The target was a PqqD family protein from Sinomonas.

Target sequence: MMPIWRRSGLVAEVLGDGGESVALLNLRANRPIVLKGSAMVIWSLVDGVRTDGDILAELRDEYGTEAPPDLEAQLAAFLGQLAEQGLVEAVPAETVEPEAAR

Starting nanobody, numbered sequentially like the target: QVQLQESGGGLVQAGDSLRLSCAASGRTINLIVLGWFRQAPGKEREFVAGITRFAGRTHYADFVKGRFTISRDNVKNTVYLQMNSLKPEDTAVYYCAAGRSARGRYSPENYQYWGQGTQVTVSS

Computed backbone of the complex, before any changes:
Amino acid sequence: MMPIWRRSGLVAEVLGDGGESVALLNLRANRPIVLKGSAMVIWSLVDGVRTDGDILAELRDEYGTEAPPDLEAQLAAFLGQLAEQGLVEAVPAETVEPEAAR
Amino acid sequence: QVQLQESGGGLVQAGDSLRLSCAASGRTINLIVLGWFRQAPGKEREFVAGITRFAGRTHYADFVKGRFTISRDNVKNTVYLQMNSLKPEDTAVYYCAAGRSARGRYSPENYQYWGQGTQVTVSS
């Protein structure tokens, strides 16, 4: 089963100048986190609709031949780290509704 | 919401160059690809060029390859289309678009946000 990943509702985010970084704060935690590069790309793809497989596919398309061979393992580890910090959560894929357009 | 504002269109002669700009504002965190489409009278919108927001990978429609260059300025949150060696068949309204997936960059359906368009007219 490939879980859907969504952002925690208790996370504040501030986009850095030019959209090259995002600062995140879990409102229950004391430590803000700044994401850049591939970490920010992963955050941008966590939308409550995409599974980890969907996120992996987008990363492979984003980076093309420059994608590392262990990208799947790196993605899994990174999502786990974000979940440990309360920034994202995995949900069962059995009931999925698309995130509303803005 | 995301707003996109194009500028830089105009009337030029065949062989001339133009540079289009597209400034993005609003809630841009979820944007993965930015692109340019064009629409000539009586035709459907067609893909011109796209750039992925983070890695900066570029793609071009076959008809513009070698003449147009897409680029970005992440500090200004702006995407550019440098159009060289313009031809009368390049005459169209050019639209900036932003989407949430790099995997569908050629399809207008992939893009959720659109600018109002800027007219480019190339006379012979």
């Amino acid at each position: 089963m490939m879980p859907i990943w969504r952002r925690s509702g208790l996370v504040a985010e501030v986009l850095g100048d030019g959209g090259e970084s995002v600062a995140l704060l879990n409102l229950r935690a004391n430590r803000p986190i700044v994401l850049k590069g591939s970490a920010m790309v992963i955050w941008s793809l966590v939308d409550g609709v995409r599974t980890d497989g969907d996120i992996l596919a987008e990363l492979r398309d984003e980076y093309g031949t420059e994608a590392p061979p262990d990208l799947e393992a790196q993605l899994a580890a990174f999502l786990g780290q974000l979940a440990e910090q309360g920034l994202v959560e995995a949900v069962p894929a059995e009931t999925v509704e698309p995130e509303a357009a803005r | 919401q995301v707003q996109l504002q194009e500028s830089g269109g105009g009337l030029v002669q065949a062989g001339d160059s133009l540079r289009l700009s597209c400034a993005a504002s609003g809630r841009t965190i979820n944007l993965i690809v930015l692109g340019w489409f064009r629409q000539a009278p009586g035709k459907e919108r067609e893909f011109v060029a796209g750039i992925t927001r983070f890695a900066g990978r570029t793609h071009y429609a076959d008809f513009v390859k070698g003449r147009f260059t897409i680029s970005r300025d992440n500090v200004k949150n702006t995407v550019y289309l440098q159009m060289n060696s313009l031809k009368p068949e390049d005459t169209a309204v050019y639209y900036c678009a932003a989407g949430r997936s790099a995997r569908g960059r050629y399809s207008p359906e992939n893009y959720q946000y659109w600018g109002q368009g800027t007219q480019v007219t190339v006379s012979s």

All structures and effects described here came from computational prediction and may not reflect real binding.

## Candidate 1: S101R

In the binder's CDR3, S101 hydrogen-bonded to E58 on a target helix. Following S101R, the binder was predicted to bind more weakly. The complex could not be modelled reliably, but arginine may have been too long for a spot that suited a small hydroxyl, despite its complementary charge.

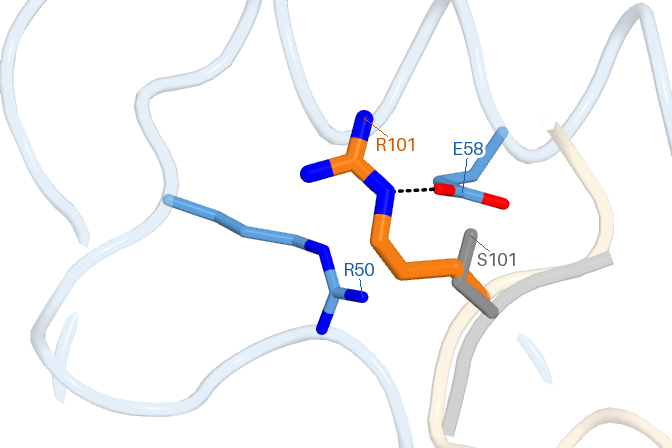
S101R near target R50 and E58, with the old side chain gray, the new one orange and target residues blue. These views use one predicted model apiece and draw its polar contacts as dashes; the text goes by what most predictions agree on, which may be fewer bonds.

## Candidate 2: F54D

F54, in CDR2, rested against target M40 and V41, and its backbone hydrogen-bonded to E62. In the F54D variant, predicted recognition was far poorer than in the running best, still the starting design. No dependable pose emerged. Aspartate probably lost the ring's hydrophobic contact while bringing negative charge near E62.

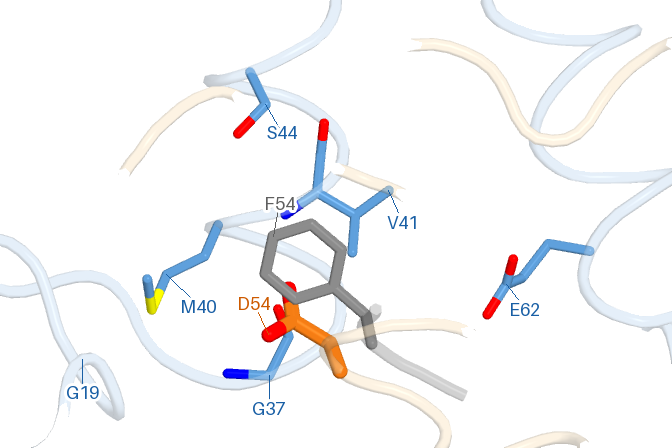
F54D with target M40, V41 and E62.

## Candidate 3: T28R, I32R and Y113F

In CDR1, T28 grazed target L15 and I32 leaned on L45, while Y113 in CDR3 had no lasting contact. The three replacements brought a predicted loss in complex formation and left the pose uncertain. A charge beside nonpolar L45 was a plausible cause, though no replacement was tested alone.

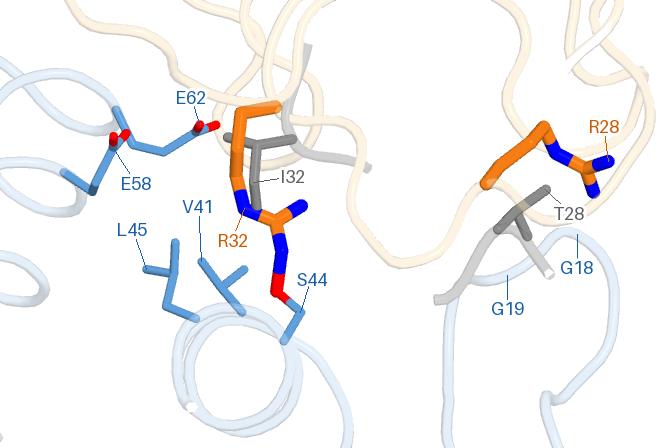
I32R and T28R with target residues including G18, G19 and L45.

## Candidate 4: F54S, A55G and G104R

F54 covered target M40 and V41, and its neighbour A55 touched E62 and Y63, with a backbone hydrogen bond to E62. G104 in CDR3 had no steady partner. This variant lost predicted affinity and could not be placed with confidence. Trimming both CDR2 side chains may have removed too much contact surface, although the individual effects were inseparable.

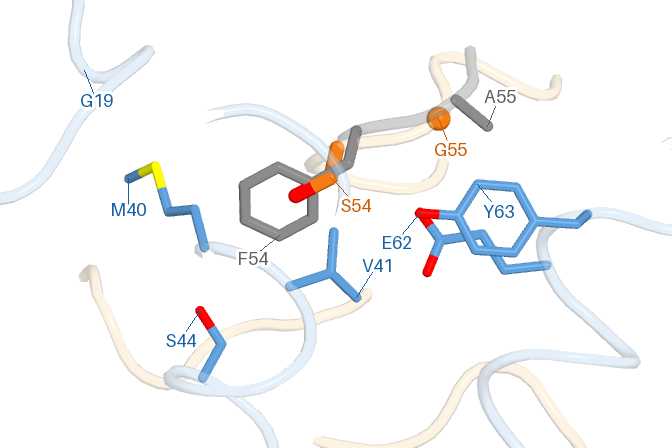
F54S and A55G with target M40, V41, E62 and Y63.

## Candidate 5: S101K

S101 still held its hydrogen bond to target E58. Following S101K, the modelled binder bound far more weakly, with no trustworthy pose. As with arginine, a long cationic side chain seemed a poor substitute for serine, perhaps because of crowding or repulsion from target R50.

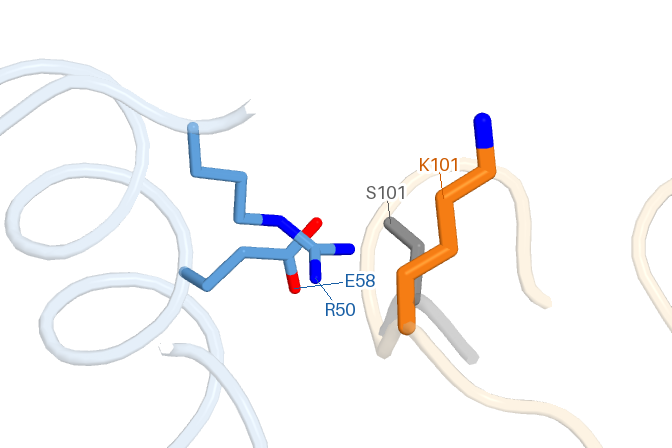
S101K with target R50 and E58.

## Candidate 6: I29L, I32F and R53K

In CDR1, I29 lay against target L15 and V22, and I32 against L45. R53 in CDR2 only brushed L15, G19, M40 and E62. In this variant, computed recognition was poorer than in the running best, and the binding mode was unresolved. Each replacement kept its chemical class, suggesting that shape mattered at one or more of these positions.

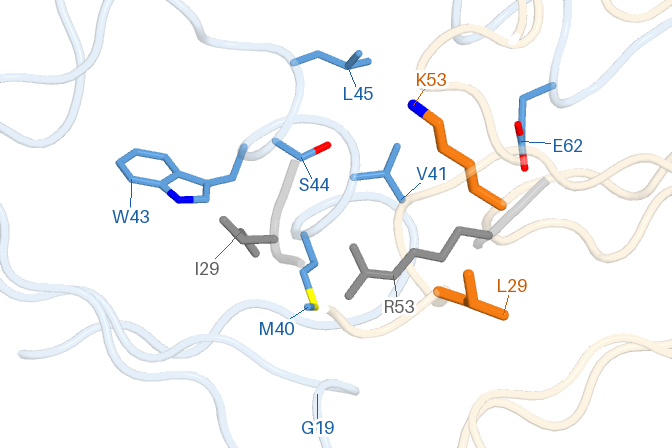
R53K and I29L with target residues including G19, M40 and L45.

## Candidate 7: A55L

A55 presented just a methyl group to target E62 and Y63, alongside its backbone hydrogen bond to E62. The predicted consequence of A55L was a gain in complex formation, and it became the running best.

Leucine kept those interactions and probably covered more surface. Elsewhere, binder I29 reached target M40 and binder R57 formed a salt bridge with E66, while F54 lost its backbone bond to E62.

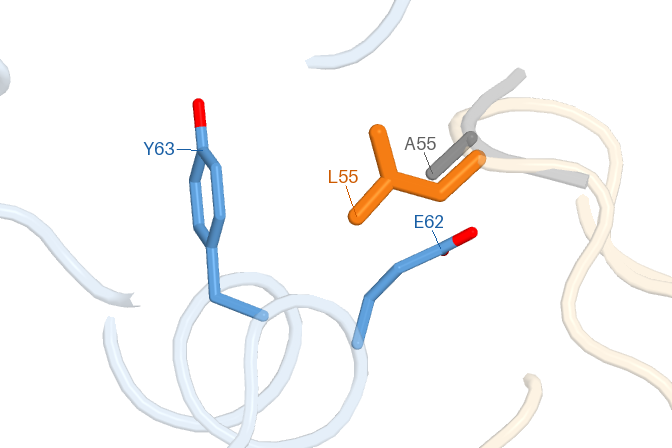
A55L with target E62 and Y63.

## Candidate 8: T52N

T52, in CDR2, both touched and hydrogen-bonded to target E62. The T52N variant lost predicted affinity relative to the A55L design. Asparagine made the same interactions, so the contacts did not explain the decline.

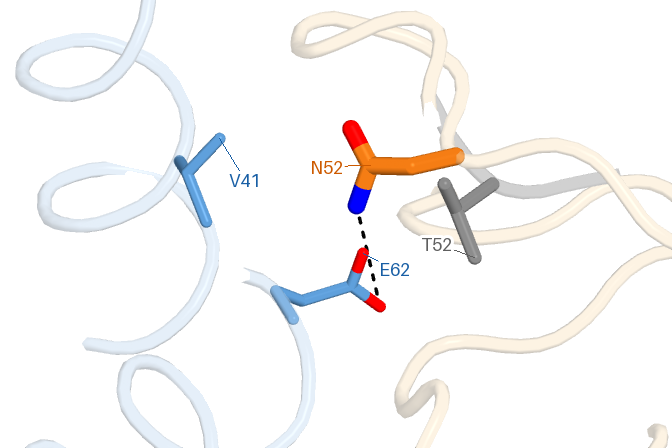
T52N with target V41 and E62.

## Candidate 9: F54R

In the running best, F54 sat among target S38, V41, E62 and Y63. Following F54R, binding was expected to be weaker. Arginine lay along M40 and V41 and hydrogen-bonded to the backbone of G19. Its flexible, charged chain probably suited this partly hydrophobic surface less well than a ring.

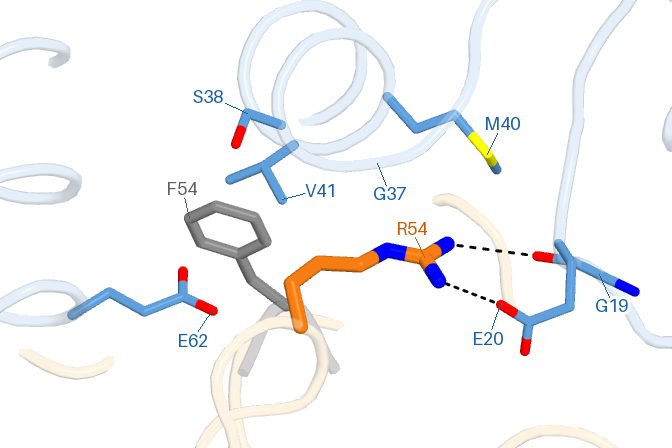
F54R with target G19, M40, V41 and nearby residues.

## Candidate 10: L55G

L55 contacted target E62 and Y63 and bonded to E62 through its backbone. In the L55G variant, predicted recognition was far poorer than in the running best.

The backbone bond survived, but the side-chain contacts vanished. Binder F54 traded S38 and E62 for M40, and I29 lost M40. Position 55 apparently needed a side chain, both to cover the target and perhaps to steady the loop.

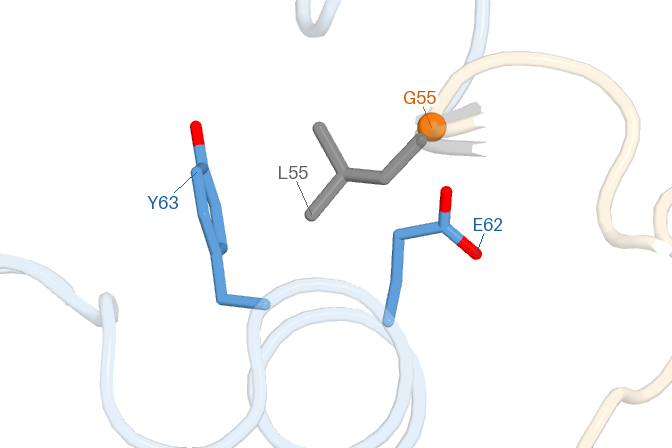
L55G with target E62 and Y63.

## Candidate 11: N30P, R100E and S101T

N30 in CDR1 hydrogen-bonded to target R7. In CDR3, the backbone of R100 bonded to R50, and S101 bonded to E58. Together, the replacements caused a large predicted loss in complex formation, with no credible pose. Proline could not reproduce asparagine's hydrogen bonding, and glutamate reversed a charge near acidic target D47, but neither could be singled out.

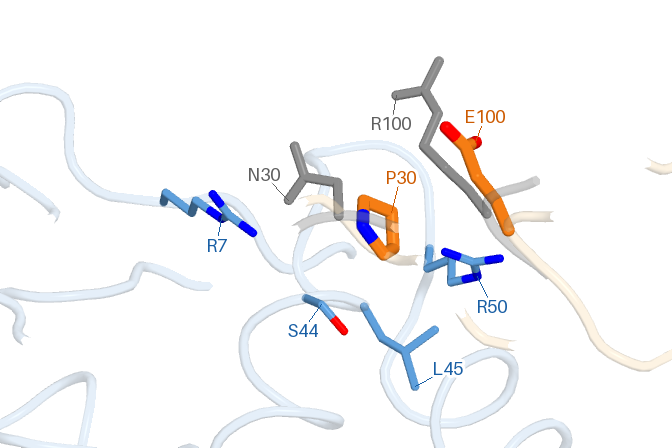
R100E and N30P with target R7, S44, L45 and R50.

## Candidate 12: N30A

N30 linked CDR1 to target R7, a strand residue, through a hydrogen bond. The N30A variant lost computed affinity.

The binder shifted, leaving alanine only skimming G19 and V41. Binder L31 gained contact with M40 and S44, and R53 paired with E58. However, R27 lost its salt bridge to E13, and I29 left L15 and M40. The asparagine had probably helped hold CDR1 in register.

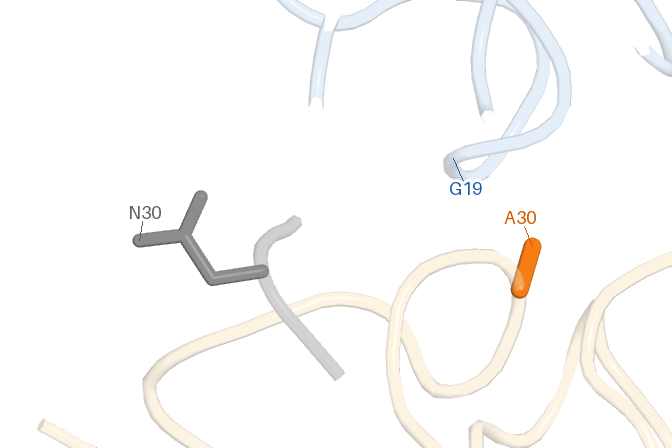
N30A near target G19, with the old binder laid onto the new pose.

## Candidate 13: R27K, A102Y and G104R

R27 in CDR1 formed a salt bridge with target E13 but lay close to the like-charged R7. In CDR3, the backbone of A102 bonded to E58, while G104 had no regular contact. Following these replacements, the binder was predicted to bind more strongly, and all three joined A55L in the running best.

Y102 kept the backbone bond and settled against D61 and E62, whereas K27 hardly reached E13 and R104 found no steady partner. Binder R100 bonded to the backbone of S44, and R103 gained a backbone bond to E58 and took over R105's salt bridge with D61. CDR3 may have fitted the acidic helix better, but no single replacement could be credited.

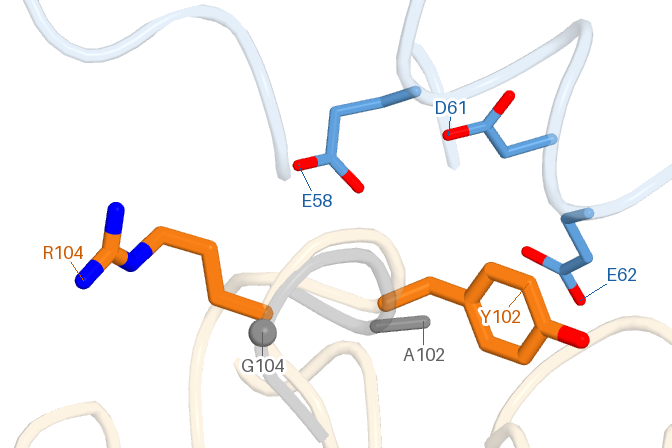
A102Y and G104R with target E58, D61 and E62.

## Candidate 14: F54W

F54 now touched target G37, S38 and V41. In the F54W variant, predicted recognition improved over the running best, and the replacement was carried forward.

Tryptophan spanned E20, V22, M40 and V41 and hydrogen-bonded to S44. Binder R53 bonded to the backbone of G19, while L55 exchanged Y63 for G37 and S38. The indole likely offered what aspartate, serine and arginine had not: a broad aromatic face combined with a hydrogen-bond donor.

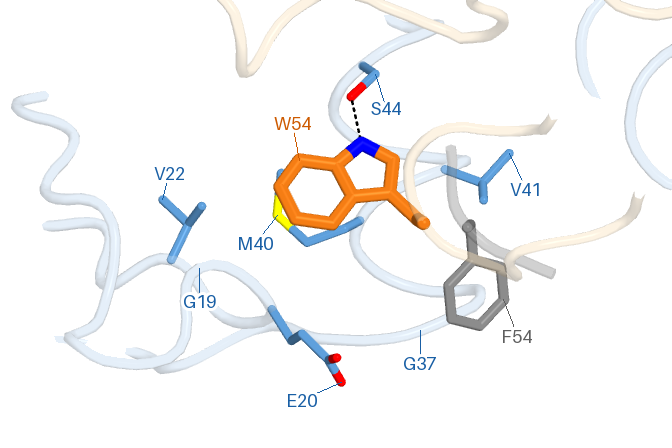
F54W with target E20, V22, M40, V41 and S44.

## Candidate 15: L55E

L55 nestled against target G37, S38, V41 and E62. L55E made little difference to predicted complex formation, and the running best kept leucine.

Glutamate touched G37 and Y63 and hydrogen-bonded to Y63 and the backbone of S38. Binder R57 gained a salt bridge with E62 and contact with Y63, and W54 reached L15. Polar interactions seemingly offset the lost hydrophobic contact, suggesting that reach mattered more here than polarity.

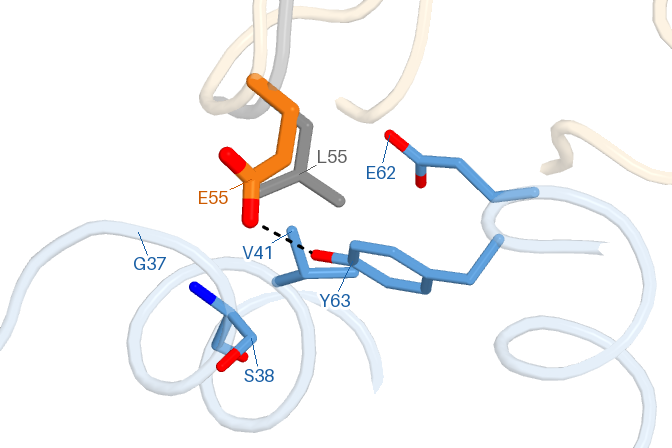
L55E with target G37, S38, V41, E62 and Y63.

## Candidate 16: I32L

I32 in CDR1 rested on L45 of a target helix. The I32L variant lost much of its predicted affinity.

Leucine touched both S44 and L45, binder Y102 gained V41 and E58, and W54 gained L15. Yet W54 lost E20 and V22, and R53 lost its bond to G19. Moving the side chain's branch point may have disturbed CDR2's fit, consistent with the declines in candidates carrying arginine or phenylalanine here.

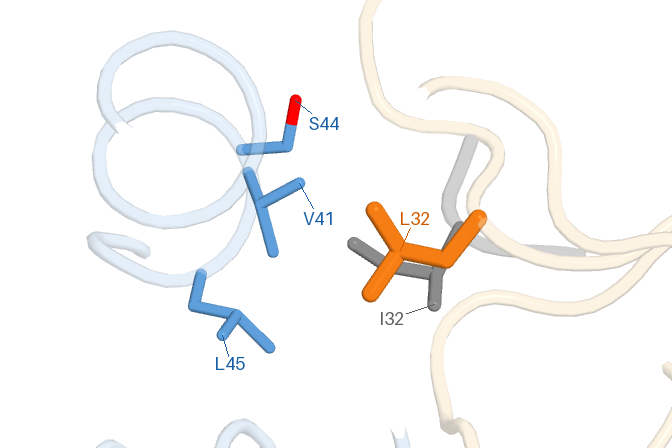
I32L with target V41, S44 and L45.

## What the predictions favored

The best design was candidate 14, carrying R27K, F54W, A55L, A102Y and G104R. It was predicted to bind far better than the starting nanobody, with a confidently modelled interface.

Final sequence: QVQLQESGGGLVQAGDSLRLSCAASGKTINLIVLGWFRQAPGKEREFVAGITRWLGRTHYADFVKGRFTISRDNVKNTVYLQMNSLKPEDTAVYYCAAGRSYRRRYSPENYQYWGQGTQVTVSS

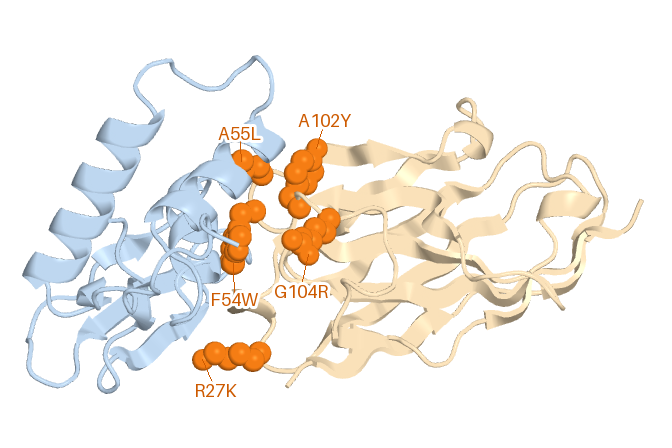
The whole final complex, with the target pale blue, the binder pale orange and side chains differing from the start as orange spheres.

The predictions favored a large aromatic at binder position 54, with tryptophan covering target V22, M40 and V41 and bonding to S44. Position 55 benefited from a longer side chain, leucine and glutamate serving about equally. In CDR1, the favored design kept isoleucines at 29 and 32 against the target's nonpolar L15, V22 and L45, and asparagine at 30 for R7.

Along the target's acidic helix, the models preferred small hydroxyl residues, T52 for E62 and S101 for E58. Y102 added contact there, though it was never tested alone. Binder K27, R57, R100 and R103 supplied salt bridges to target E13, E66, D47 and D61, respectively.

The predictions argued against long cationic residues at 101, small or charged ones at 54, glycine at 55 and removal of the amide at 30. Even conservative replacements such as T52N and I32L were disfavored, so matching this target appeared to require shape as well as chemistry.